Mutating a nanobody against a Rhodococcus YbaB/EbfC protein

The target is a YbaB/EbfC DNA-binding family protein from Rhodococcus: MNSGHQMDLVVERATGMANHLEDALHNLTRARARVTHESGLVSVEVDENGGMSGLWITESIAHVDSRELAAMITATAARAAQMVADRRERILASLQAAFTD

The starting binder is a nanobody, numbered sequentially along its chain: QVQLQESGGGLVQAGGSLRLSCTTSGFTLSKYSMSWFRQAPGEEREFVGAIRWSIGFTDYADSVKGRFTISRDNAKNTFYLQMNSLKTEDTAVYYCAKAKSLDIVTLADYYDYWGQGTQVTVSS

In silico complex, binder last:
Amino acid sequence: MNSGHQMDLVVERATGMANHLEDALHNLTRARARVTHESGLVSVEVDENGGMSGLWITESIAHVDSRELAAMITATAARAAQMVADRRERILASLQAAFTD
Amino acid sequence: QVQLQESGGGLVQAGGSLRLSCTTSGFTLSKYSMSWFRQAPGEEREFVGAIRWSIGFTDYADSVKGRFTISRDNAKNTFYLQMNSLKTEDTAVYYCAKAKSLDIVTLADYYDYWGQGTQVTVSS
Repeated sequence: MNSGHQMDLVVERATGMANHLEDALHNLTRARARVTHESGLVSVEVDENGGMSGLWITESIAHVDSRELAAMITATAARAAQMVADRRERILASLQAAFTD
Repeated sequence: QVQLQESGGGLVQAGGSLRLSCTTSGFTLSKYSMSWFRQAPGEEREFVGAIRWSIGFTDYADSVKGRFTISRDNAKNTFYLQMNSLKTEDTAVYYCAKAKSLDIVTLADYYDYWGQGTQVTVSS
């Protein structure tokens, strides 16, 4: 077997792996989510690590019980964090599949 | 059968306006949020804005706030994206999409049905 041909195959495989890694890193750093509660009263944004990066509450909360508002915020934040976590898992699974073919 | 169909795309000069329509059928609009996304070549679909149909609540991406407005026509099962003060970076294929719930979500992965898309091209 020609050693030059074997080196070309190794280089080609390594280049493909690097491209998959770059794509995964790009997508992971863009994995932000903003979720607005079904009531429209609360929006939460989370960053790519699931940390809260924003909270918006409308002025229309005058008649909302404070415990109910807190529950809305908590549920919306948890949902947003779960969506980012699920996306992260899908991206990592796709990367893993590319390396185990 | 859930169906979404966009229309109204075209070529427009920067600073101009365009209105897109999304006609819907096959599902109960009041149970879901509806969104506009856009996709430039080589990029992922980007959230543009959404409407919670039953109450008319709208929300927008920061990049389009103040320029784009979503409205609805209950009698026609149609919602609209009015785009004003268009910029060249608004050039993209625009999609309407049906969410899986009443939440408004900026991640495209959260949407289960999509229209075919309509091209918007903004020339300088």

All structures and binding effects here are computed predictions, and none is an experimental measurement.

Step 1. We begin with R52I and S54R in the binder's CDR2, and the modelled interaction gets stronger. Ile52 gives up the arginine's hydrogen bond to the backbone of target Glu38 but still rests against that residue. Arg54 forms a salt bridge with the same glutamate, where serine had no lasting contact, and binder Ile55 and Ser101 now reach target Ser39 and Arg79, respectively. Either mutation could be responsible, and both go into the parent, our running best design.

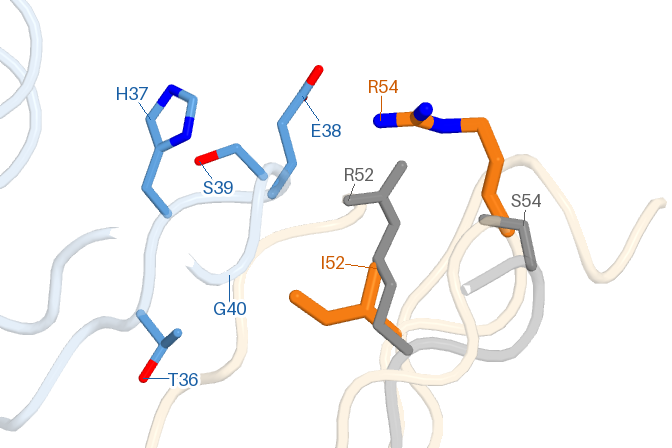
R52I and S54R beside target Glu38 and Ser39, with old side chains in gray, new ones in orange and target residues in blue. The close-ups each come from a single predicted structure, whose polar contacts are dashed; some don't hold up in repeat predictions, and the text doesn't count them.

Step 2. With D103N and Y110F in CDR3, the modelled interaction is essentially unchanged. Asn103 loses the salt bridge to target Arg79, and Phe110 loses a hydrogen bond to it. In possible compensation, the neutral asparagine removes a negative charge near target Glu38 and hydrogen bonds to the backbone of target Thr36. We keep the parent.

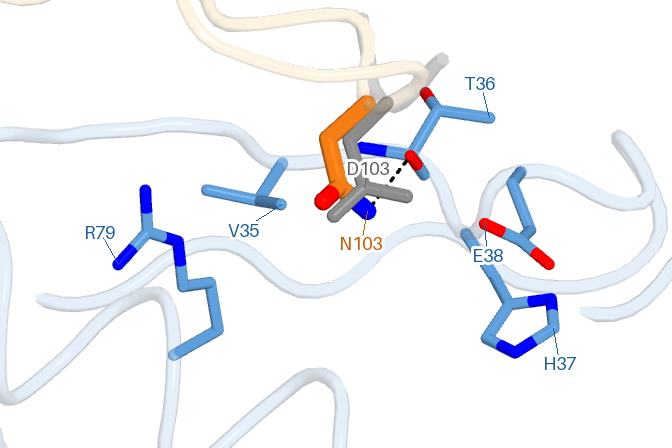
D103N among target Thr36, Glu38 and Arg79.

Step 3. Pairing I52H in CDR2 with L107Q in CDR3 makes the modelled interaction much weaker. In the parent, Ile52 meets target Glu38, and Leu107 lies against target Ala33, Met83 and Arg87. Polar replacements may suit these packing roles poorly, but the variant cannot be placed reliably, so its contacts are unknown.

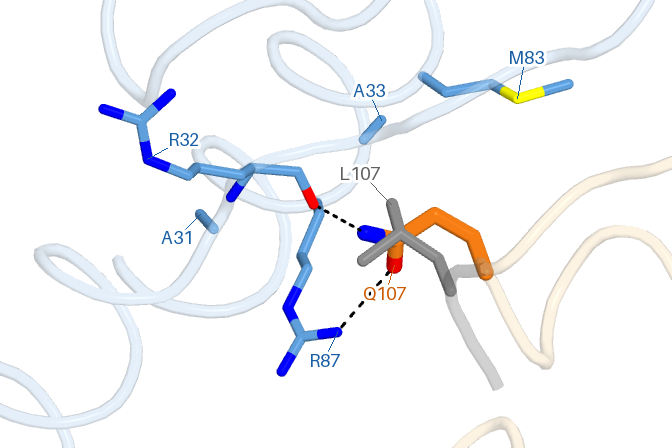
L107Q near target Ala33, Met83 and Arg87.

Step 4. Next come S33T in CDR1 and D103E and D109E in CDR3. The modelled interaction strengthens. Both longer acids keep their salt bridges, Glu103 to target Arg79 and Glu109 to target Arg87 and Arg90. Position 103 sheds both its hydrogen bond and its like-charge contact with target Glu38, while Glu109 adds packing against Arg90. Less repulsion and more packing may outweigh the losses, which include binder Arg54's salt bridge. Binder Thr33 makes no consistent contact. All three mutations carry forward.

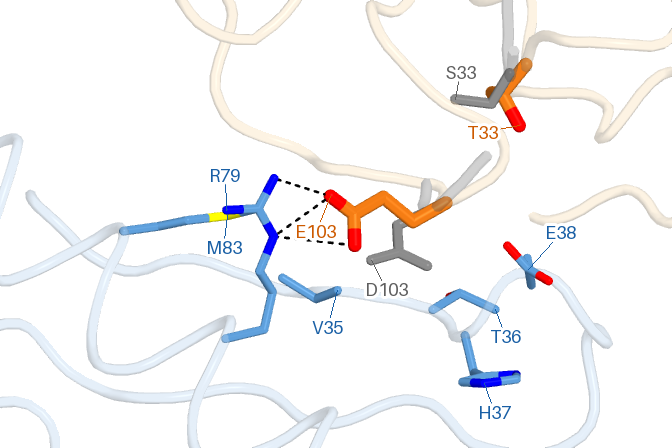
D103E and S33T, with target Val35, Glu38 and Arg79.

Step 5. F57H in CDR2 and Y110A in CDR3 give a stronger modelled interaction. His57 sits against target Gly40, as phenylalanine did, while Ala110 only grazes target Met83, where tyrosine had packed. Elsewhere, binder Asp59, Val105 and Leu107 regain contacts with target Thr36, Val35 and Arg87, respectively. Removing bulk may let the loops settle, though we cannot separate the two mutations. This becomes the parent.

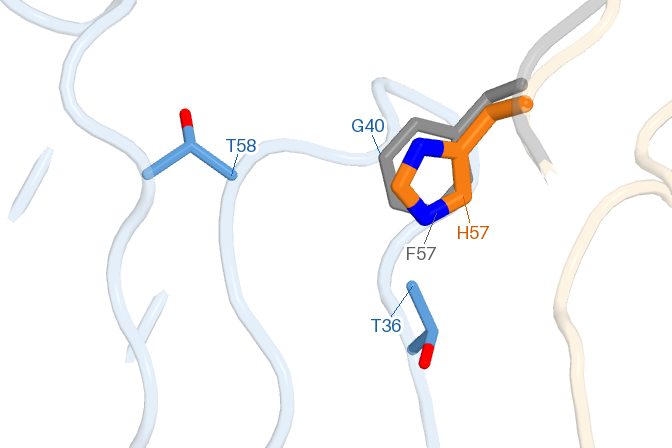
F57H next to target Thr36 and Gly40.

Step 6. When I52R in CDR2 is combined with V105W in CDR3, the modelled interaction weakens sharply. Arg52 recovers its hydrogen bond to the backbone of target Glu38. Trp105 keeps valine's partners, target Val35 and Met83, and extends to Arg79 and Ala80. However, binder Ile55, His57 and Asp59 all lose contacts, suggesting that the larger side chains displace CDR2. The parent stays.

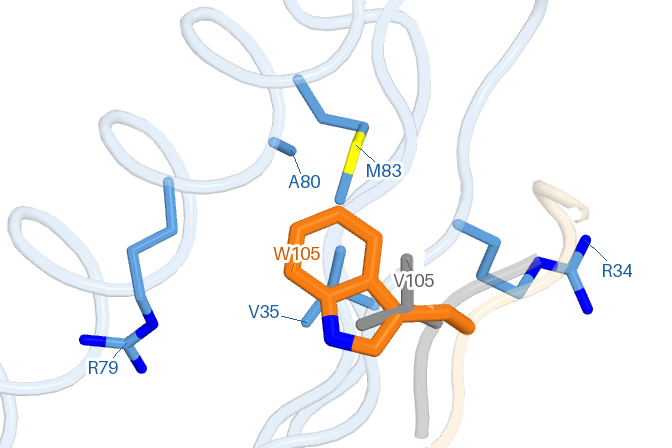
V105W among target Val35, Arg79, Ala80 and Met83.

Step 7. Now we take I52L in CDR2 with E103L and A108V in CDR3, and the modelled interaction is far weaker. Leu52 still meets target Glu38, and Val108, like alanine, hardly reaches target Arg87. The clearest change is at Leu103, which lies against target Val35, His37 and Arg79 but cannot pair with the arginine's charge. That missing salt bridge plausibly contributes, and we keep none of the three.

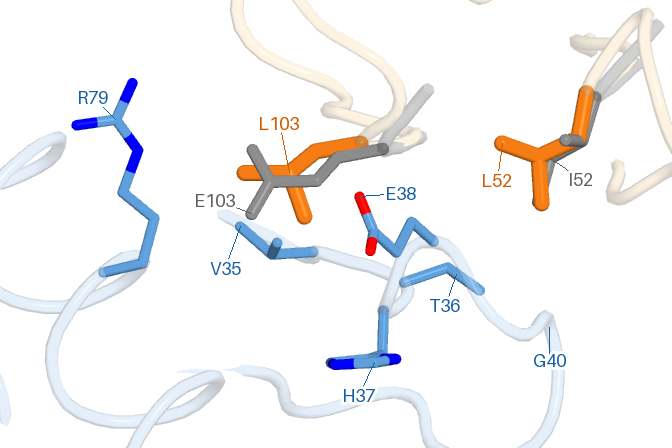
E103L and I52L, with target Val35, His37, Glu38 and Arg79.

Step 8. Two CDR3 mutations, I104L and T106D, greatly weaken the modelled interaction. In the parent, Ile104 and Thr106 pair backbone to backbone with Thr36 and Arg34 on a target strand. Both binder residues are beta-branched, a shape that favors an extended chain, and neither replacement is. The pairing may therefore suffer, although there is no dependable bound structure to confirm it. Both mutations are dropped.

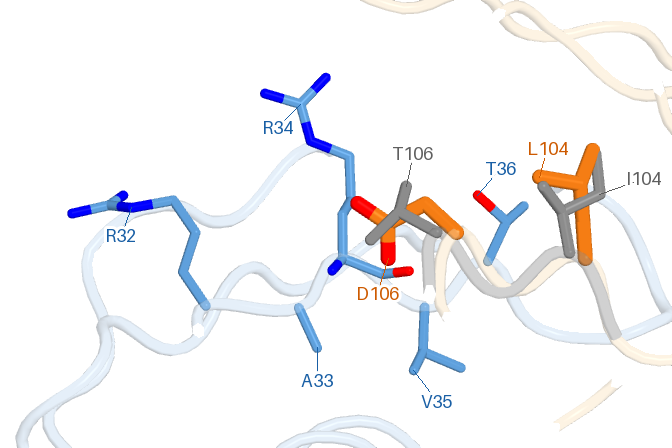
T106D and I104L, laid onto the parent's pose beside target Arg34, Val35 and Thr36.

Step 9. For I55Y in CDR2 plus L102F in CDR3, the result is a much weaker modelled interaction. Tyr55 loses isoleucine's packing against target Ser39 and only brushes Glu38, while Phe102 retains leucine's contact with that glutamate. Aromatic rings may fit poorly around this target loop, but the contacts do not explain so large a drop. The parent stands.

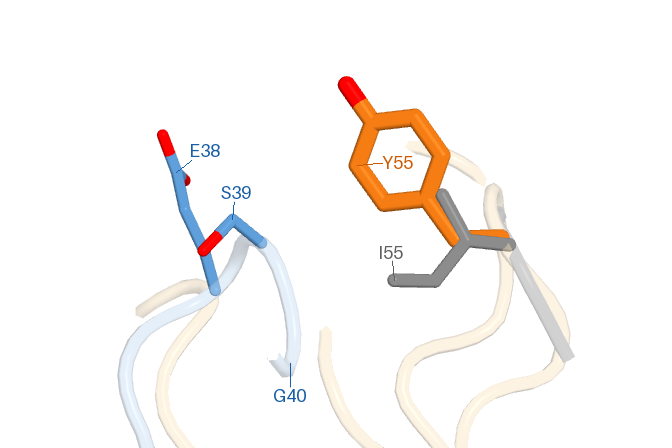
I55Y beside target Glu38, Ser39 and Gly40.

Step 10. L102V, L107V and E109R all fall in CDR3, and together they weaken the modelled interaction. Val102 still touches target Glu38, but the shorter Val107 holds only target Ala33, letting go of Met83 and Arg87. Arg109 forfeits both salt bridges and brings a positive charge close to target Arg90. Lost reach and reversed charge are both likely costs, and we return to the parent.

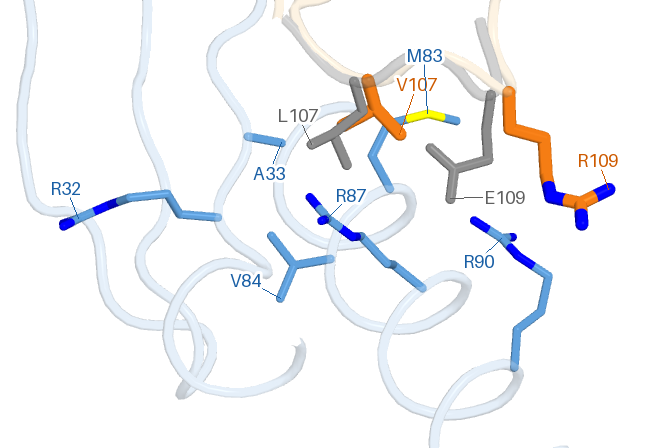
L107V and E109R near target Ala33, Met83, Arg87 and Arg90.

Step 11. In CDR2, I52V and D59L leave the modelled interaction far weaker. The smaller Val52 scarcely reaches target Glu38. Leu59 cannot make aspartate's hydrogen bond to target Thr36 and offers little packing in exchange. The salt bridge from binder Asp62 to target Arg34 also disappears, so this side of the interface seems to loosen. Neither mutation is kept.

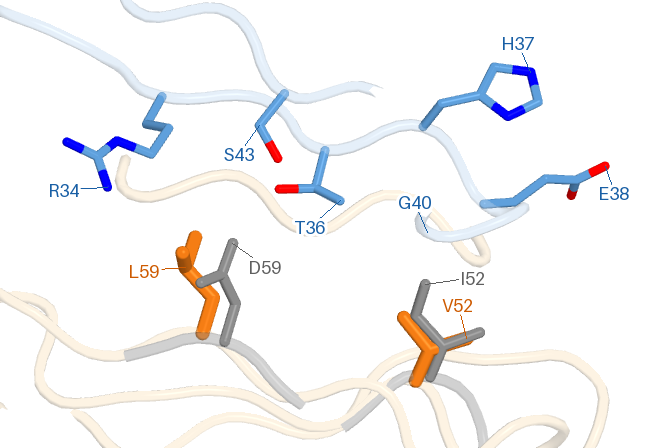
D59L and I52V, with target Arg34, Thr36 and Glu38.

Step 12. With I52W in CDR2 and T106V in CDR3, the modelled interaction gets much weaker. Trp52 spreads from target Glu38 across Ser39 and Gly40, while binder Ile55, Asp59 and Val105 lose contacts. Val106 rests on target Ala33 and Arg34 without threonine's hydrogen bonds to the Arg34 backbone. Since valine keeps the branched shape, the cost may lie in the missing hydroxyl, in crowding by tryptophan, or in both. We discard the pair.

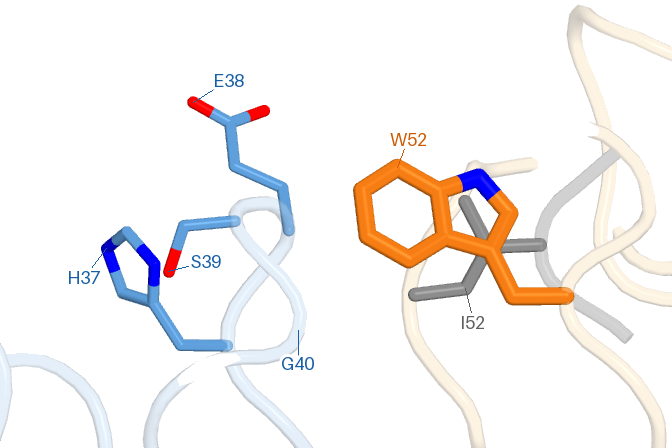
I52W alongside target Glu38, Ser39 and Gly40.

Step 13. E103T and E109D shorten two CDR3 side chains, and the modelled interaction weakens. Thr103 keeps target Val35 but loses Arg79, and Asp109 bridges to target Arg90 but no longer to Arg87. In this parent, glutamate's reach appears useful for engaging the arginines of the target helix. Both glutamates stay.

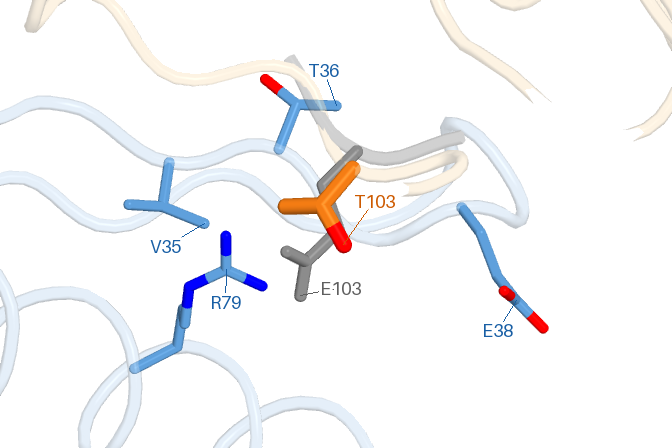
E103T near target Val35 and Arg79.

Step 14. Introducing L102N, E103Y and L107W into CDR3 produces a far weaker modelled interaction. Asn102 adds a hydrogen bond to target Glu38, Tyr103 spreads along target Val35 through Glu38 and onto Thr76, and Trp107 adds target Val84. Yet salt bridges vanish between position 103 and target Arg79, and between framework Glu44 and target Arg87. Broader contact apparently does not make up for them, so the parent remains.

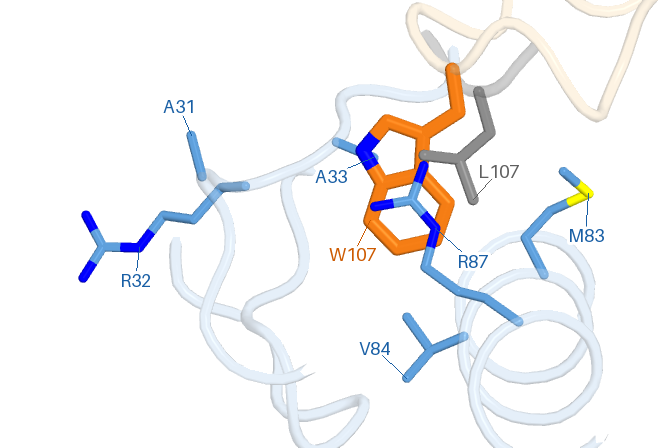
L107W among target Ala33, Met83, Val84 and Arg87.

Step 15. Here I55N and H57Y in CDR2 accompany E103I in CDR3, and the modelled interaction weakens greatly. Asn55 trades packing on target Ser39 for a hydrogen bond to the Glu38 backbone, and binder Arg54 regains its salt bridge. Tyr57 reaches target Thr36, which loses its bond to binder Asp59. Ile103 preserves packing but not the charge pairing with target Arg79, a likely part of the cost. Nothing carries forward.

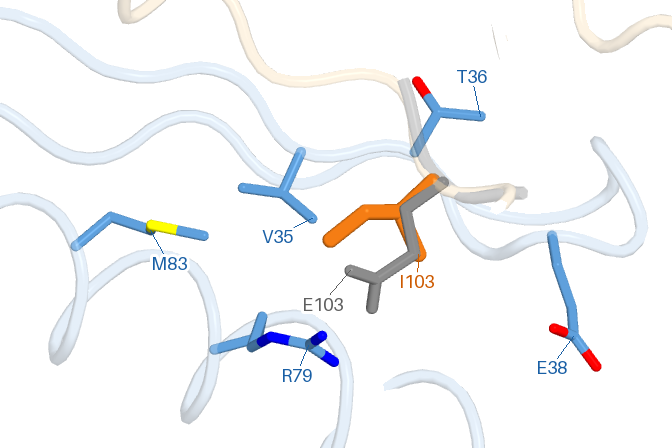
E103I beside target Val35 and Arg79.

Step 16. After H57F in CDR2 and E103R in CDR3, the modelled interaction is much weaker. No trustworthy bound arrangement emerges, so we reason from earlier designs. Phe57 has already been accommodated against target Gly40, which puts more suspicion on Arg103, a positive charge replacing the acid that faces target Arg79. We stay with the parent.

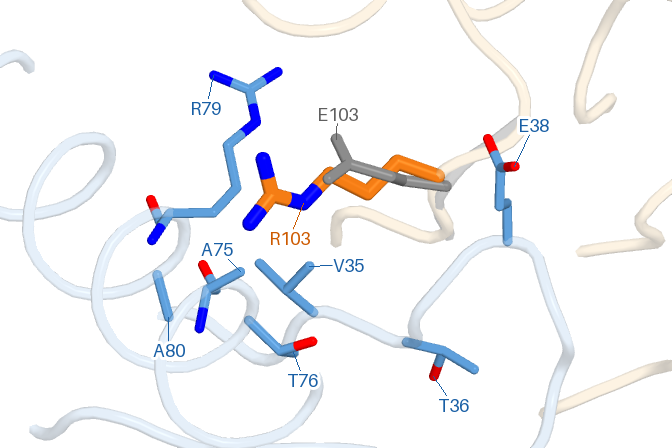
E103R, laid onto the parent's pose near target Val35, Thr76 and Arg79.

Step 17. E103G and E109D in CDR3 make the modelled interaction far weaker. Gly103 only skims the target, and Asp109 again loses target Arg87. Binder Ser101 and Leu102 pick up hydrogen bonds to target Arg79, evidently without compensating. This variant differs from that of step 13 only at position 103, so glycine accounts for the larger drop, perhaps through lost packing on target Val35 or a floppier loop. The parent is retained.

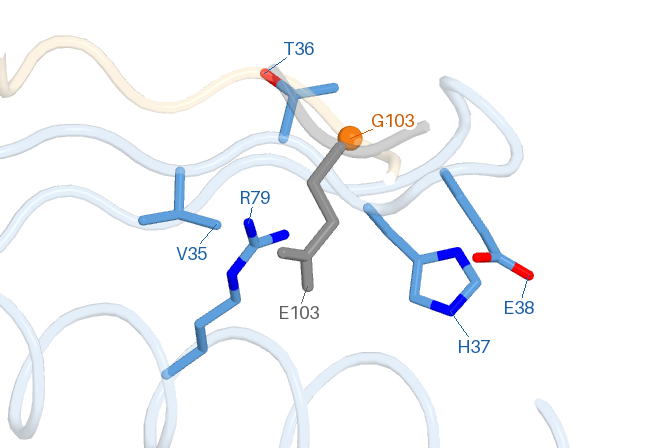
E103G with target Val35, Thr36, His37, Glu38 and Arg79.

The best design overall comes from step 5 and is predicted to bind far more strongly than the start. It carries S33T, R52I, S54R, F57H, D103E, D109E and Y110A.

Its sequence is: QVQLQESGGGLVQAGGSLRLSCTTSGFTLSKYTMSWFRQAPGEEREFVGAIIWRIGHTDYADSVKGRFTISRDNAKNTFYLQMNSLKTEDTAVYYCAKAKSLEIVTLAEAYDYWGQGTQVTVSS

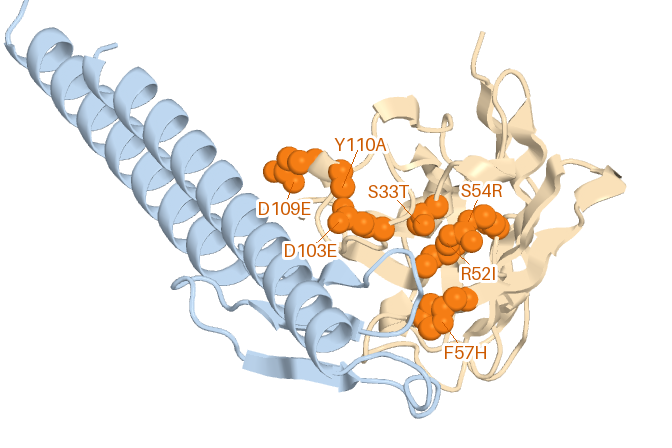
The whole final complex, with the target in pale blue, the binder in pale orange and side chains that differ from the start as orange spheres.

So what does this target want? The predictions favor a CDR3 that pairs with the target strand at Arg34 and Thr36, here through the beta-branched Ile104 and Thr106. Alongside them, moderately sized hydrophobic residues, binder Val105 and Leu107, cover target Ala33, Val35 and Met83.

They also favor acids facing the target's arginines: Glu103 for Arg79, Glu109 for Arg87 and Arg90, and framework Glu44 and Asp62 for Arg87 and Arg34, respectively. Every variant replacing Glu103 has weaker predicted binding, although the earlier tolerance of D103N with Y110F suggests that placement matters as well as charge. In CDR2, the preferred set is Ile52, Ile55 and His57 against the target loop from Glu38 to Gly40, with Asp59 hydrogen bonding to target Thr36. Binder position 110 can be small.

The predictions argue against positive charge at binder positions 103 and 109, large aromatics at 52, 55, 105 and 107, and disturbing the strand pairing. Because the mutations come in groups, most of these single-position preferences remain inferences.